The target is a Paenibacillus protein of the histidine phosphatase superfamily (Branch 1).

Target sequence: MKIAIVICPEARHAQDPGRRSLQGPGLTPRGRKQAAELAERMPLEDSDAIVAGPFLRMLQASRLWAGNSGASRFVHPLAGTRQYPFRFDLAMQPHERPLELAEVVGQFGEWLPVPGLPEHLWFQGVHTMPPLLFAQQAARFVSWCRTLQKSRVVIVTDEGMRDTLADVLAHEQDFDNCLFL

Starting minibinder: GYPEEDIEIARQWLEALAQEGYITPEQVEEKLQEILKKVPPDSTPKERLRFIFTQLELIQEIINQ

Modelled complex:
Amino acid sequence: MKIAIVICPEARHAQDPGRRSLQGPGLTPRGRKQAAELAERMPLEDSDAIVAGPFLRMLQASRLWAGNSGASRFVHPLAGTRQYPFRFDLAMQPHERPLELAEVVGQFGEWLPVPGLPEHLWFQGVHTMPPLLFAQQAARFVSWCRTLQKSRVVIVTDEGMRDTLADVLAHEQDFDNCLFL
Amino acid sequence: GYPEEDIEIARQWLEALAQEGYITPEQVEEKLQEILKKVPPDSTPKERLRFIFTQLELIQEIINQ
């Protein structure tokens, strides 16, 4: 199994007045074009899984990339936002909270929320989670990826989460199977 | 009651703060029970979990002020 961590394409600023809901910022027109270009350059296949964080921009980009492919489609809080470097004293901003699970199911129904996760992950996410607890959740996330028996798992996330997972995965025995884009 | 896994994760969250020196080990259970005692009695299970983890965020934010 190979893991490819992909930074979400260009998104609107959190304070963009064009958004009326609590869903947070979505992709810009340029971000949508970037996702479509990724689908052309690196199309997903039946042997792939794609995992989006529970954020509007990540789900939008993942949907555009996956298109009509046979890739398995998942939503996982460990693909969401994370501080890097981590600080205990930073307050979570509203745009750093994940979408409510009902919003994910209602708007991205072809995407499967990973079952059996602690309930608080779906509304708190992992942005402020203490590093020892985060490491435990990251290990469970990688183990879950292995259970999919896919050739490649692509994770659509942000820079903070990518950088955090790169540090955590550097100590895994199967690290040689991980790819970062 | 609360889902056992989420309560245990909330305790482990406080234990992580104690390990980092932000609270004492004796304060872990004390703060957990203070949070649980403050949960509104008419809360749904989801509302209780959201309250508990919001309180954890407040504790963590205040530690470094």

All structures and binding effects described here were computed, and none was measured.

## Round 1: Asp6Asn, Phe53Tyr

Our calculations indicated that Asp6Asn with Phe53Tyr disfavored complex formation. In the starting design, the first template, Asp6 on helix 1 hydrogen-bonded to the backbone of target Glu119, while Phe53 on helix 3 lay against target His120, Phe123 and Gln124. The variant could not be placed reliably. The added hydroxyl may have suited that pocket poorly, but the substitutions were not tested separately.

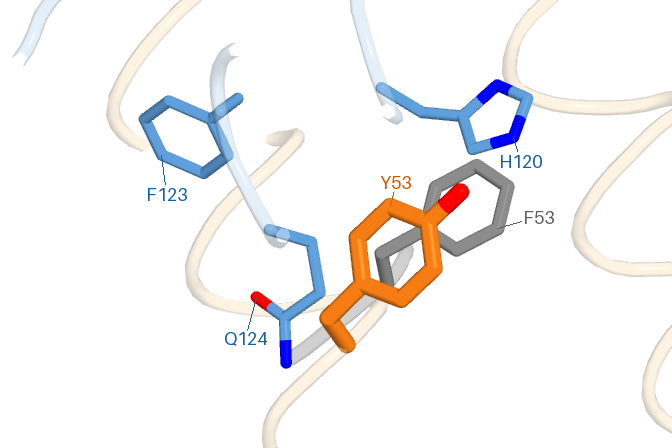
Phe53Tyr beside target His120, Phe123 and Gln124, with the old side chain gray, the new one orange and target residues blue. The close-ups each come from a single predicted structure, whose polar contacts are dashed; the text follows the consensus of the predictions, so the two can differ.

## Round 2: Trp13Tyr, Phe53Lys, Gln60Glu

The predicted binding verdict for Trp13Tyr, Phe53Lys and Gln60Glu was much worse, and no dependable complex emerged. Trp13 had covered target Thr128, Met129, Pro130 and Leu133, while Gln60 had hydrogen-bonded to the Thr128 backbone. A smaller ring, a charge in the Phe53 pocket and the loss of an amide donor were all plausible causes.

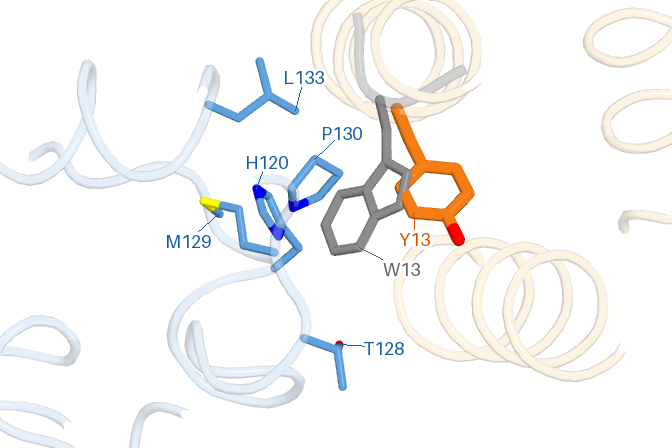
Trp13Tyr, overlaid on the template's pose, with target Thr128, Met129, Pro130 and Leu133.

## Round 3: Ile9Phe, Leu17Gly

Modelled engagement of the target waned with Ile9Phe and Leu17Gly, both on helix 1. Phe9 kept target His120 and traded Pro118 for Met129, Leu133 and Gln137. Gly17 gave up leucine's contact with target Phe88 and only grazed Pro130. Losing that hydrophobic cover, or glycine's weak helix propensity, may have outweighed the ring's wider reach.

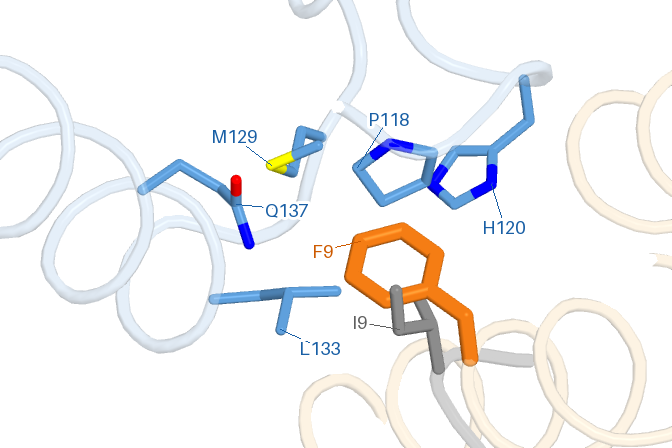
Ile9Phe among target Pro118, His120, Met129, Leu133 and Gln137.

## Round 4: Asp6Ser, Glu57Tyr, Gln60Lys

Benchmarked against the template, the Asp6Ser, Glu57Tyr and Gln60Lys variant ranked lower for predicted binding. Ser6 made no lasting target contact. Tyr57 still touched target Gln124 but lost glutamate's hydrogen bond to it and the salt bridge to target Arg97. Lys60 lost the bond to the target's Thr128 backbone. These polar losses probably added up.

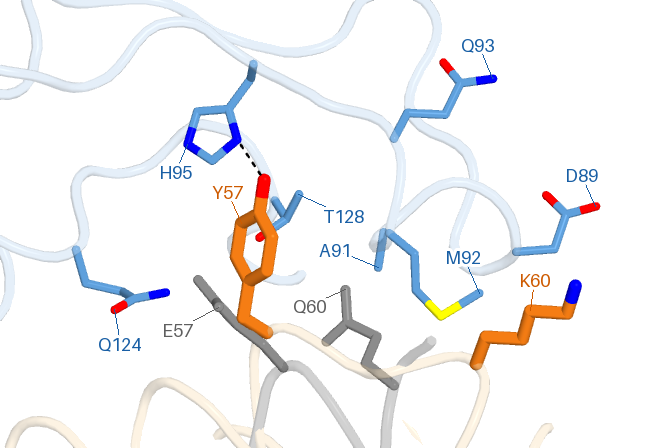
Glu57Tyr and Gln60Lys near target Asp89, Met92, Gln124 and Thr128.

## Round 5: Phe53Ile, Glu57Leu

With Phe53Ile and Glu57Leu on helix 3, predicted recognition of the target was better. Ile53 still met target His120, Phe123 and Gln124, and Leu57 rested against Gln124, although the hydrogen bonds to Gln124 and the Arg97 salt bridge disappeared. Binder Ala16, Glu20 and Lys46 gained contacts with target Leu133, Leu132 and Glu119, respectively, while some helix 1 contacts lapsed. A shifted fit may have offset the polar losses. This variant became the template.

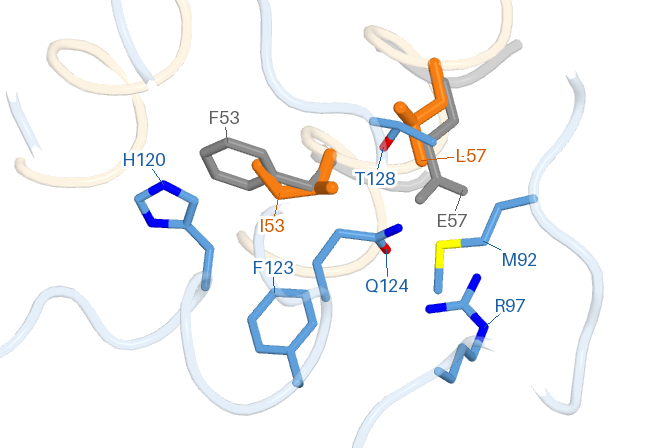
Phe53Ile and Glu57Leu with target Arg97, His120, Phe123 and Gln124.

## Round 6: Gln19Tyr, Glu20Lys, Tyr22Phe

As a result of Gln19Tyr, Glu20Lys and Tyr22Phe, computed affinity decreased. Tyr19 stayed against target Leu132, and Phe22, in the loop after helix 1, against target Phe88. Lys20 moved from Leu132 to Phe88, and binder Lys46 lost a salt bridge to target Glu119. The charge reversal at position 20 may have unsettled the fit.

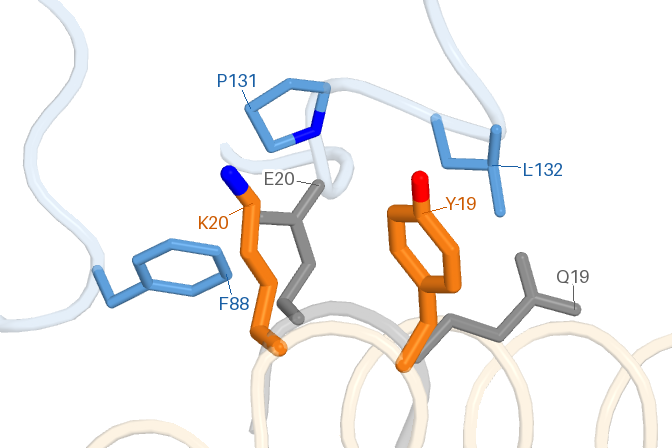
Glu20Lys and Gln19Tyr beside target Phe88, Pro131 and Leu132.

## Round 7: Gln60Phe, Asn64Gln

Our calculations indicated that Gln60Phe with Asn64Gln, near the end of helix 3, strongly disfavored complex formation. Phe60 could not hydrogen-bond to the target's Thr128 backbone and only brushed Phe88. The longer Gln64 lost asparagine's contacts with target Phe88 and Asp89, including a bond to the Phe88 backbone. These target loops seemed to need polar groups at a particular reach.

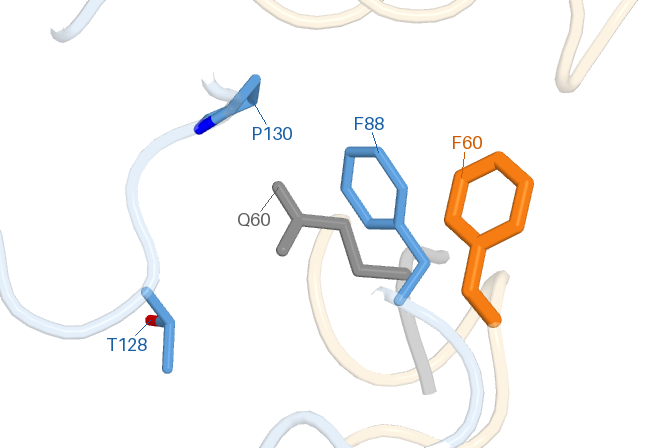
Gln60Phe near target Phe88, Thr128 and Pro130.

## Round 8: Ile9His, Trp13Ile, Ala16Leu

For Ile9His, Trp13Ile and Ala16Leu, the computed binding verdict was far worse, with no trustworthy placement on the target. The original residues had formed one face of helix 1, meeting target His120, Met129, Pro130 and Leu133. Isoleucine probably could not replace the broad indole, and leucine may have crowded the space alanine had fitted.

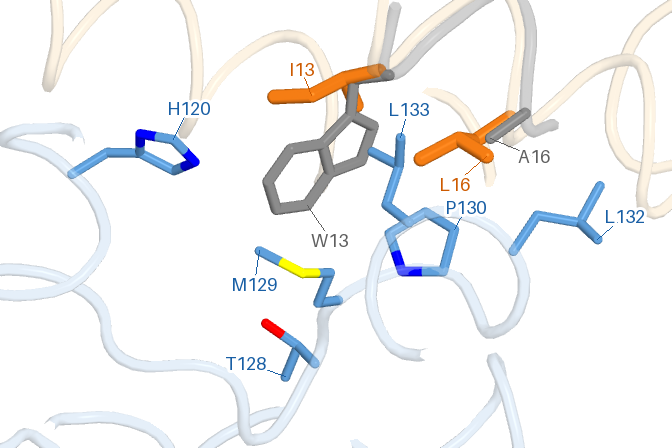
Trp13Ile and Ala16Leu, overlaid on the template's pose, with target Met129, Pro130 and Leu133.

## Round 9: Glu20Leu, Glu61Phe

Predicted engagement waned sharply in the Glu20Leu and Glu61Phe variant. Leu20 left target Leu132 and only skimmed Tyr84, Pro130 and Pro131. Glu61 had made little contact, whereas Phe61 reached target Phe88, which binder Leu17 and Tyr22 no longer touched. The new ring may have displaced them.

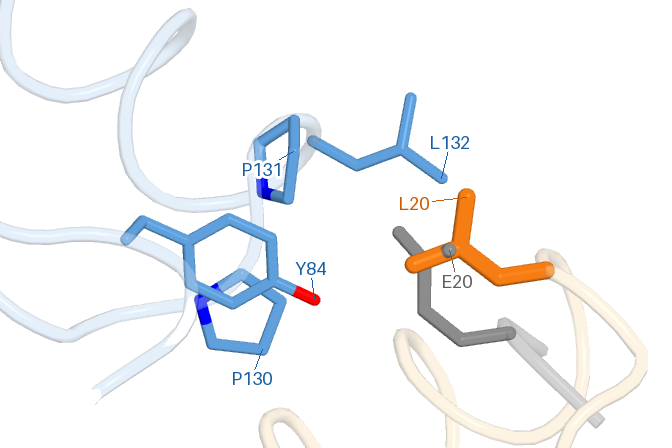
Glu20Leu near target Tyr84, Pro130, Pro131 and Leu132.

## Round 10: Ile53Leu, Leu57Arg

Set against the template, Ile53Leu with Leu57Arg ranked lower for modelled binding. Leu53 retained target His120 and Phe123, but both positions lost target Gln124, and Arg57 turned to Thr128. A positive charge may also have been unwelcome near target Arg97.

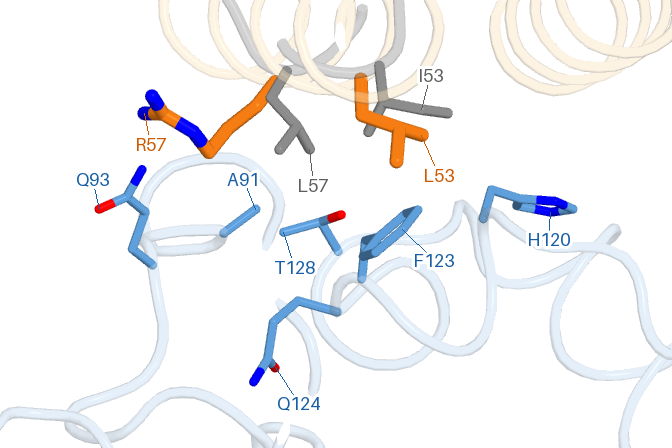
Ile53Leu and Leu57Arg with target His120, Phe123, Gln124 and Thr128.

## Round 11: Ile9Leu, Glu20Asn

In the Ile9Leu and Glu20Asn variant, computed recognition was much poorer. Leu9 still touched target His120, while the shorter, neutral Asn20 exchanged target Leu132 for Phe88. Binder Ala16 slid from target Leu133 to Pro130, and Leu49 lost target His120. These modest shifts did not explain so large a drop.

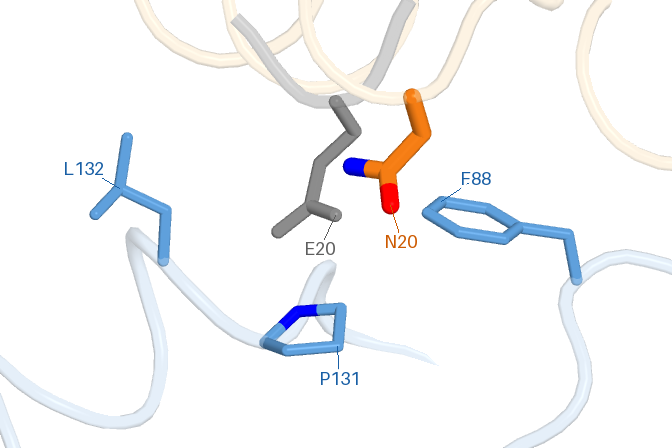
Glu20Asn beside target Phe88, Pro131 and Leu132.

## Round 12: Tyr22Lys, Leu49Thr, Ile53Phe

Following Tyr22Lys, Leu49Thr and Ile53Phe, predicted affinity increased. Lys22 kept the contact with target Phe88, presumably through its aliphatic stem. On helix 3, Thr49 held target Glu119 and His120 but released Phe123, and the restored Phe53 lay against His120 and regained a backbone hydrogen bond with target Gln124. Binder Ile9 and Trp13 recovered target Pro118 and Thr128, respectively. The smaller threonine may have let the ring settle better. All three substitutions entered the template.

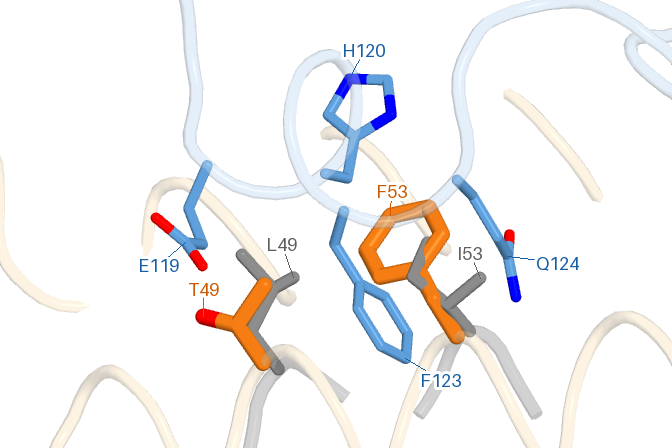
Ile53Phe and Leu49Thr with target Glu119, His120, Phe123 and Gln124.

## Round 13: Gln12Tyr, Arg50Gly

Our calculations indicated that Gln12Tyr with Arg50Gly heavily disfavored the complex, whose geometry became uncertain. Gln12 had scarcely reached target Leu133, but Arg50 had formed salt bridges with target Glu100 and Glu119 and leaned against Phe123. Removing that anchor and putting glycine into helix 3 was the likelier cause.

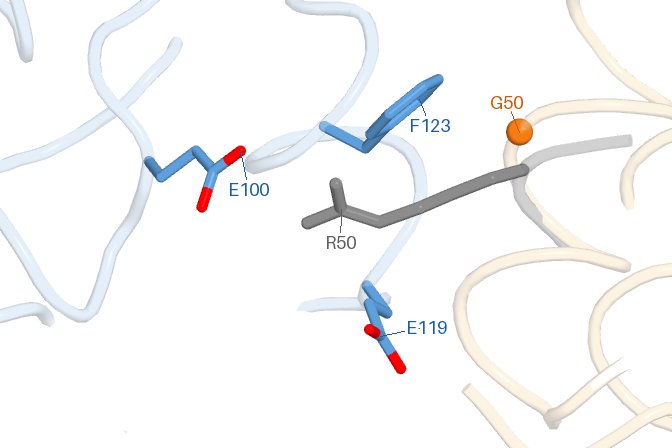
Arg50Gly near target Glu100, Glu119 and Phe123.

## Round 14: Gln12Asn, Glu20Arg

The modelled binding verdict on Gln12Asn with Glu20Arg was far worse, again without a credible placement. Glu20 had touched target Phe88 and Leu132. Its replacement by a bulky positive residue seemed the larger disturbance, though asparagine might also have weakened helix 1.

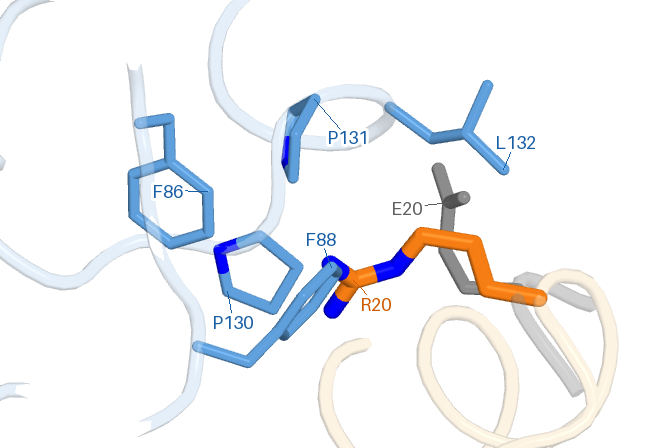
Glu20Arg, overlaid on the template's pose, with target Phe86, Phe88 and Leu132.

## Round 15: Glu20Gly, Lys22Ile, Thr49Val

With Glu20Gly, Lys22Ile and Thr49Val, computed engagement fell steeply. Ile22 and Val49 preserved their predecessors' contacts, but Gly20 lost target Phe88 and Leu132. Binder Trp13, Leu17 and Gln19 also shed contacts, suggesting that glycine had loosened the end of helix 1.

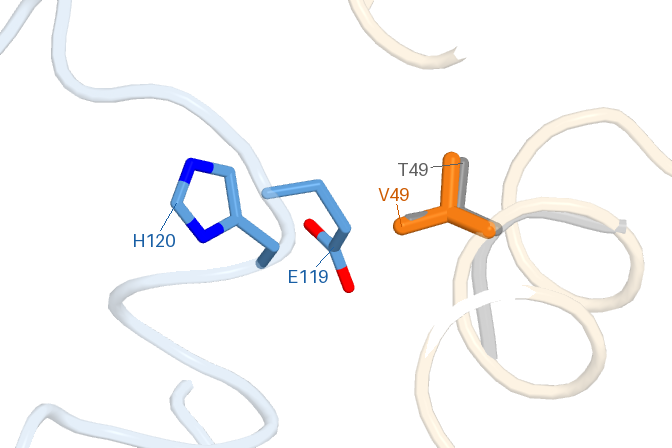
Thr49Val beside target Glu119 and His120.

## Round 16: Leu57Glu, Asn64Ser

Compared with the template, Leu57Glu with Asn64Ser ranked higher for predicted binding. Leu57 had touched target Met92 and Thr128. Glu57 kept Met92 and restored the salt bridge to Arg97 and the hydrogen bond to Gln124, while binder Trp13 and Phe53 also closed against Gln124. The small Ser64 remained against target Phe88 and Asp89. The recovered polar network probably helped, although it was not tested alone. Both substitutions were kept.

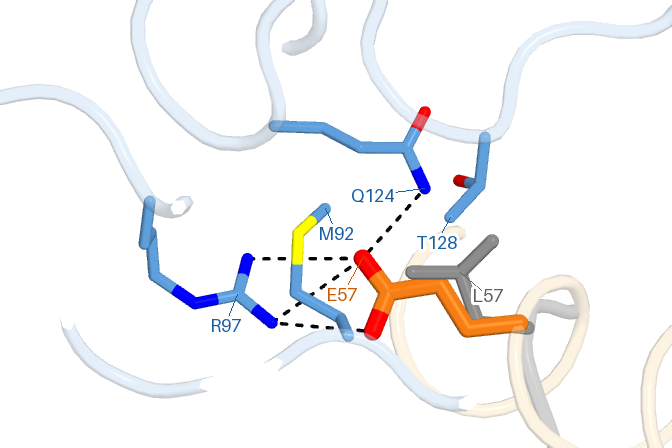
Leu57Glu with target Met92, Arg97, Gln124 and Thr128.

## The final design

The round 16 variant was the best overall, with a confidently modelled interface and far better predicted binding than the start. Positions 53 and 57 had returned to their original residues, leaving Tyr22Lys, Leu49Thr and Asn64Ser as the net changes.

Final sequence: GYPEEDIEIARQWLEALAQEGKITPEQVEEKLQEILKKVPPDSTPKERTRFIFTQLELIQEIISQ

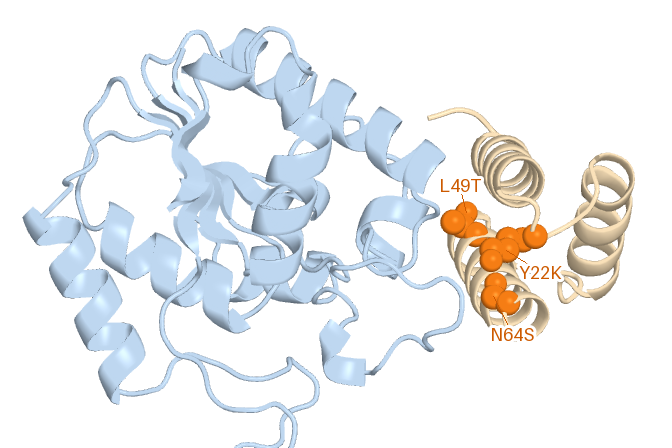
The final complex, with the target pale blue, the binder pale orange and side chains differing from the start as orange spheres.

## What the predictions favored

Every round combined substitutions, so preferences at single positions remained inferences. On helix 1, the predictions favored Ile9 against target Pro118 and His120, the broad Trp13 ring across target Thr128 to Pro130 and Leu133, a small Ala16, and a hydrophobic Leu17 against target Phe88. Every variant that replaced Glu20, beside target Phe88 and Leu132, fared worse. Loop position 22 did well with lysine.

On helix 3, they favored a small, polar Thr49, a positive Arg50 facing target Glu100 and Glu119, and phenylalanine at 53 by target His120, Phe123 and Gln124, where isoleucine also served. Position 57 accepted leucine, but the best design used glutamate to pair with target Arg97 and Gln124. Gln60 supplied an amide for the target's Thr128 backbone, and a short, polar residue suited position 64.

The predictions argued against glycine at helical contact positions, smaller residues at 13, tyrosine or lysine at 53, positive charge at 20 or 57, and any tested replacement of Gln60.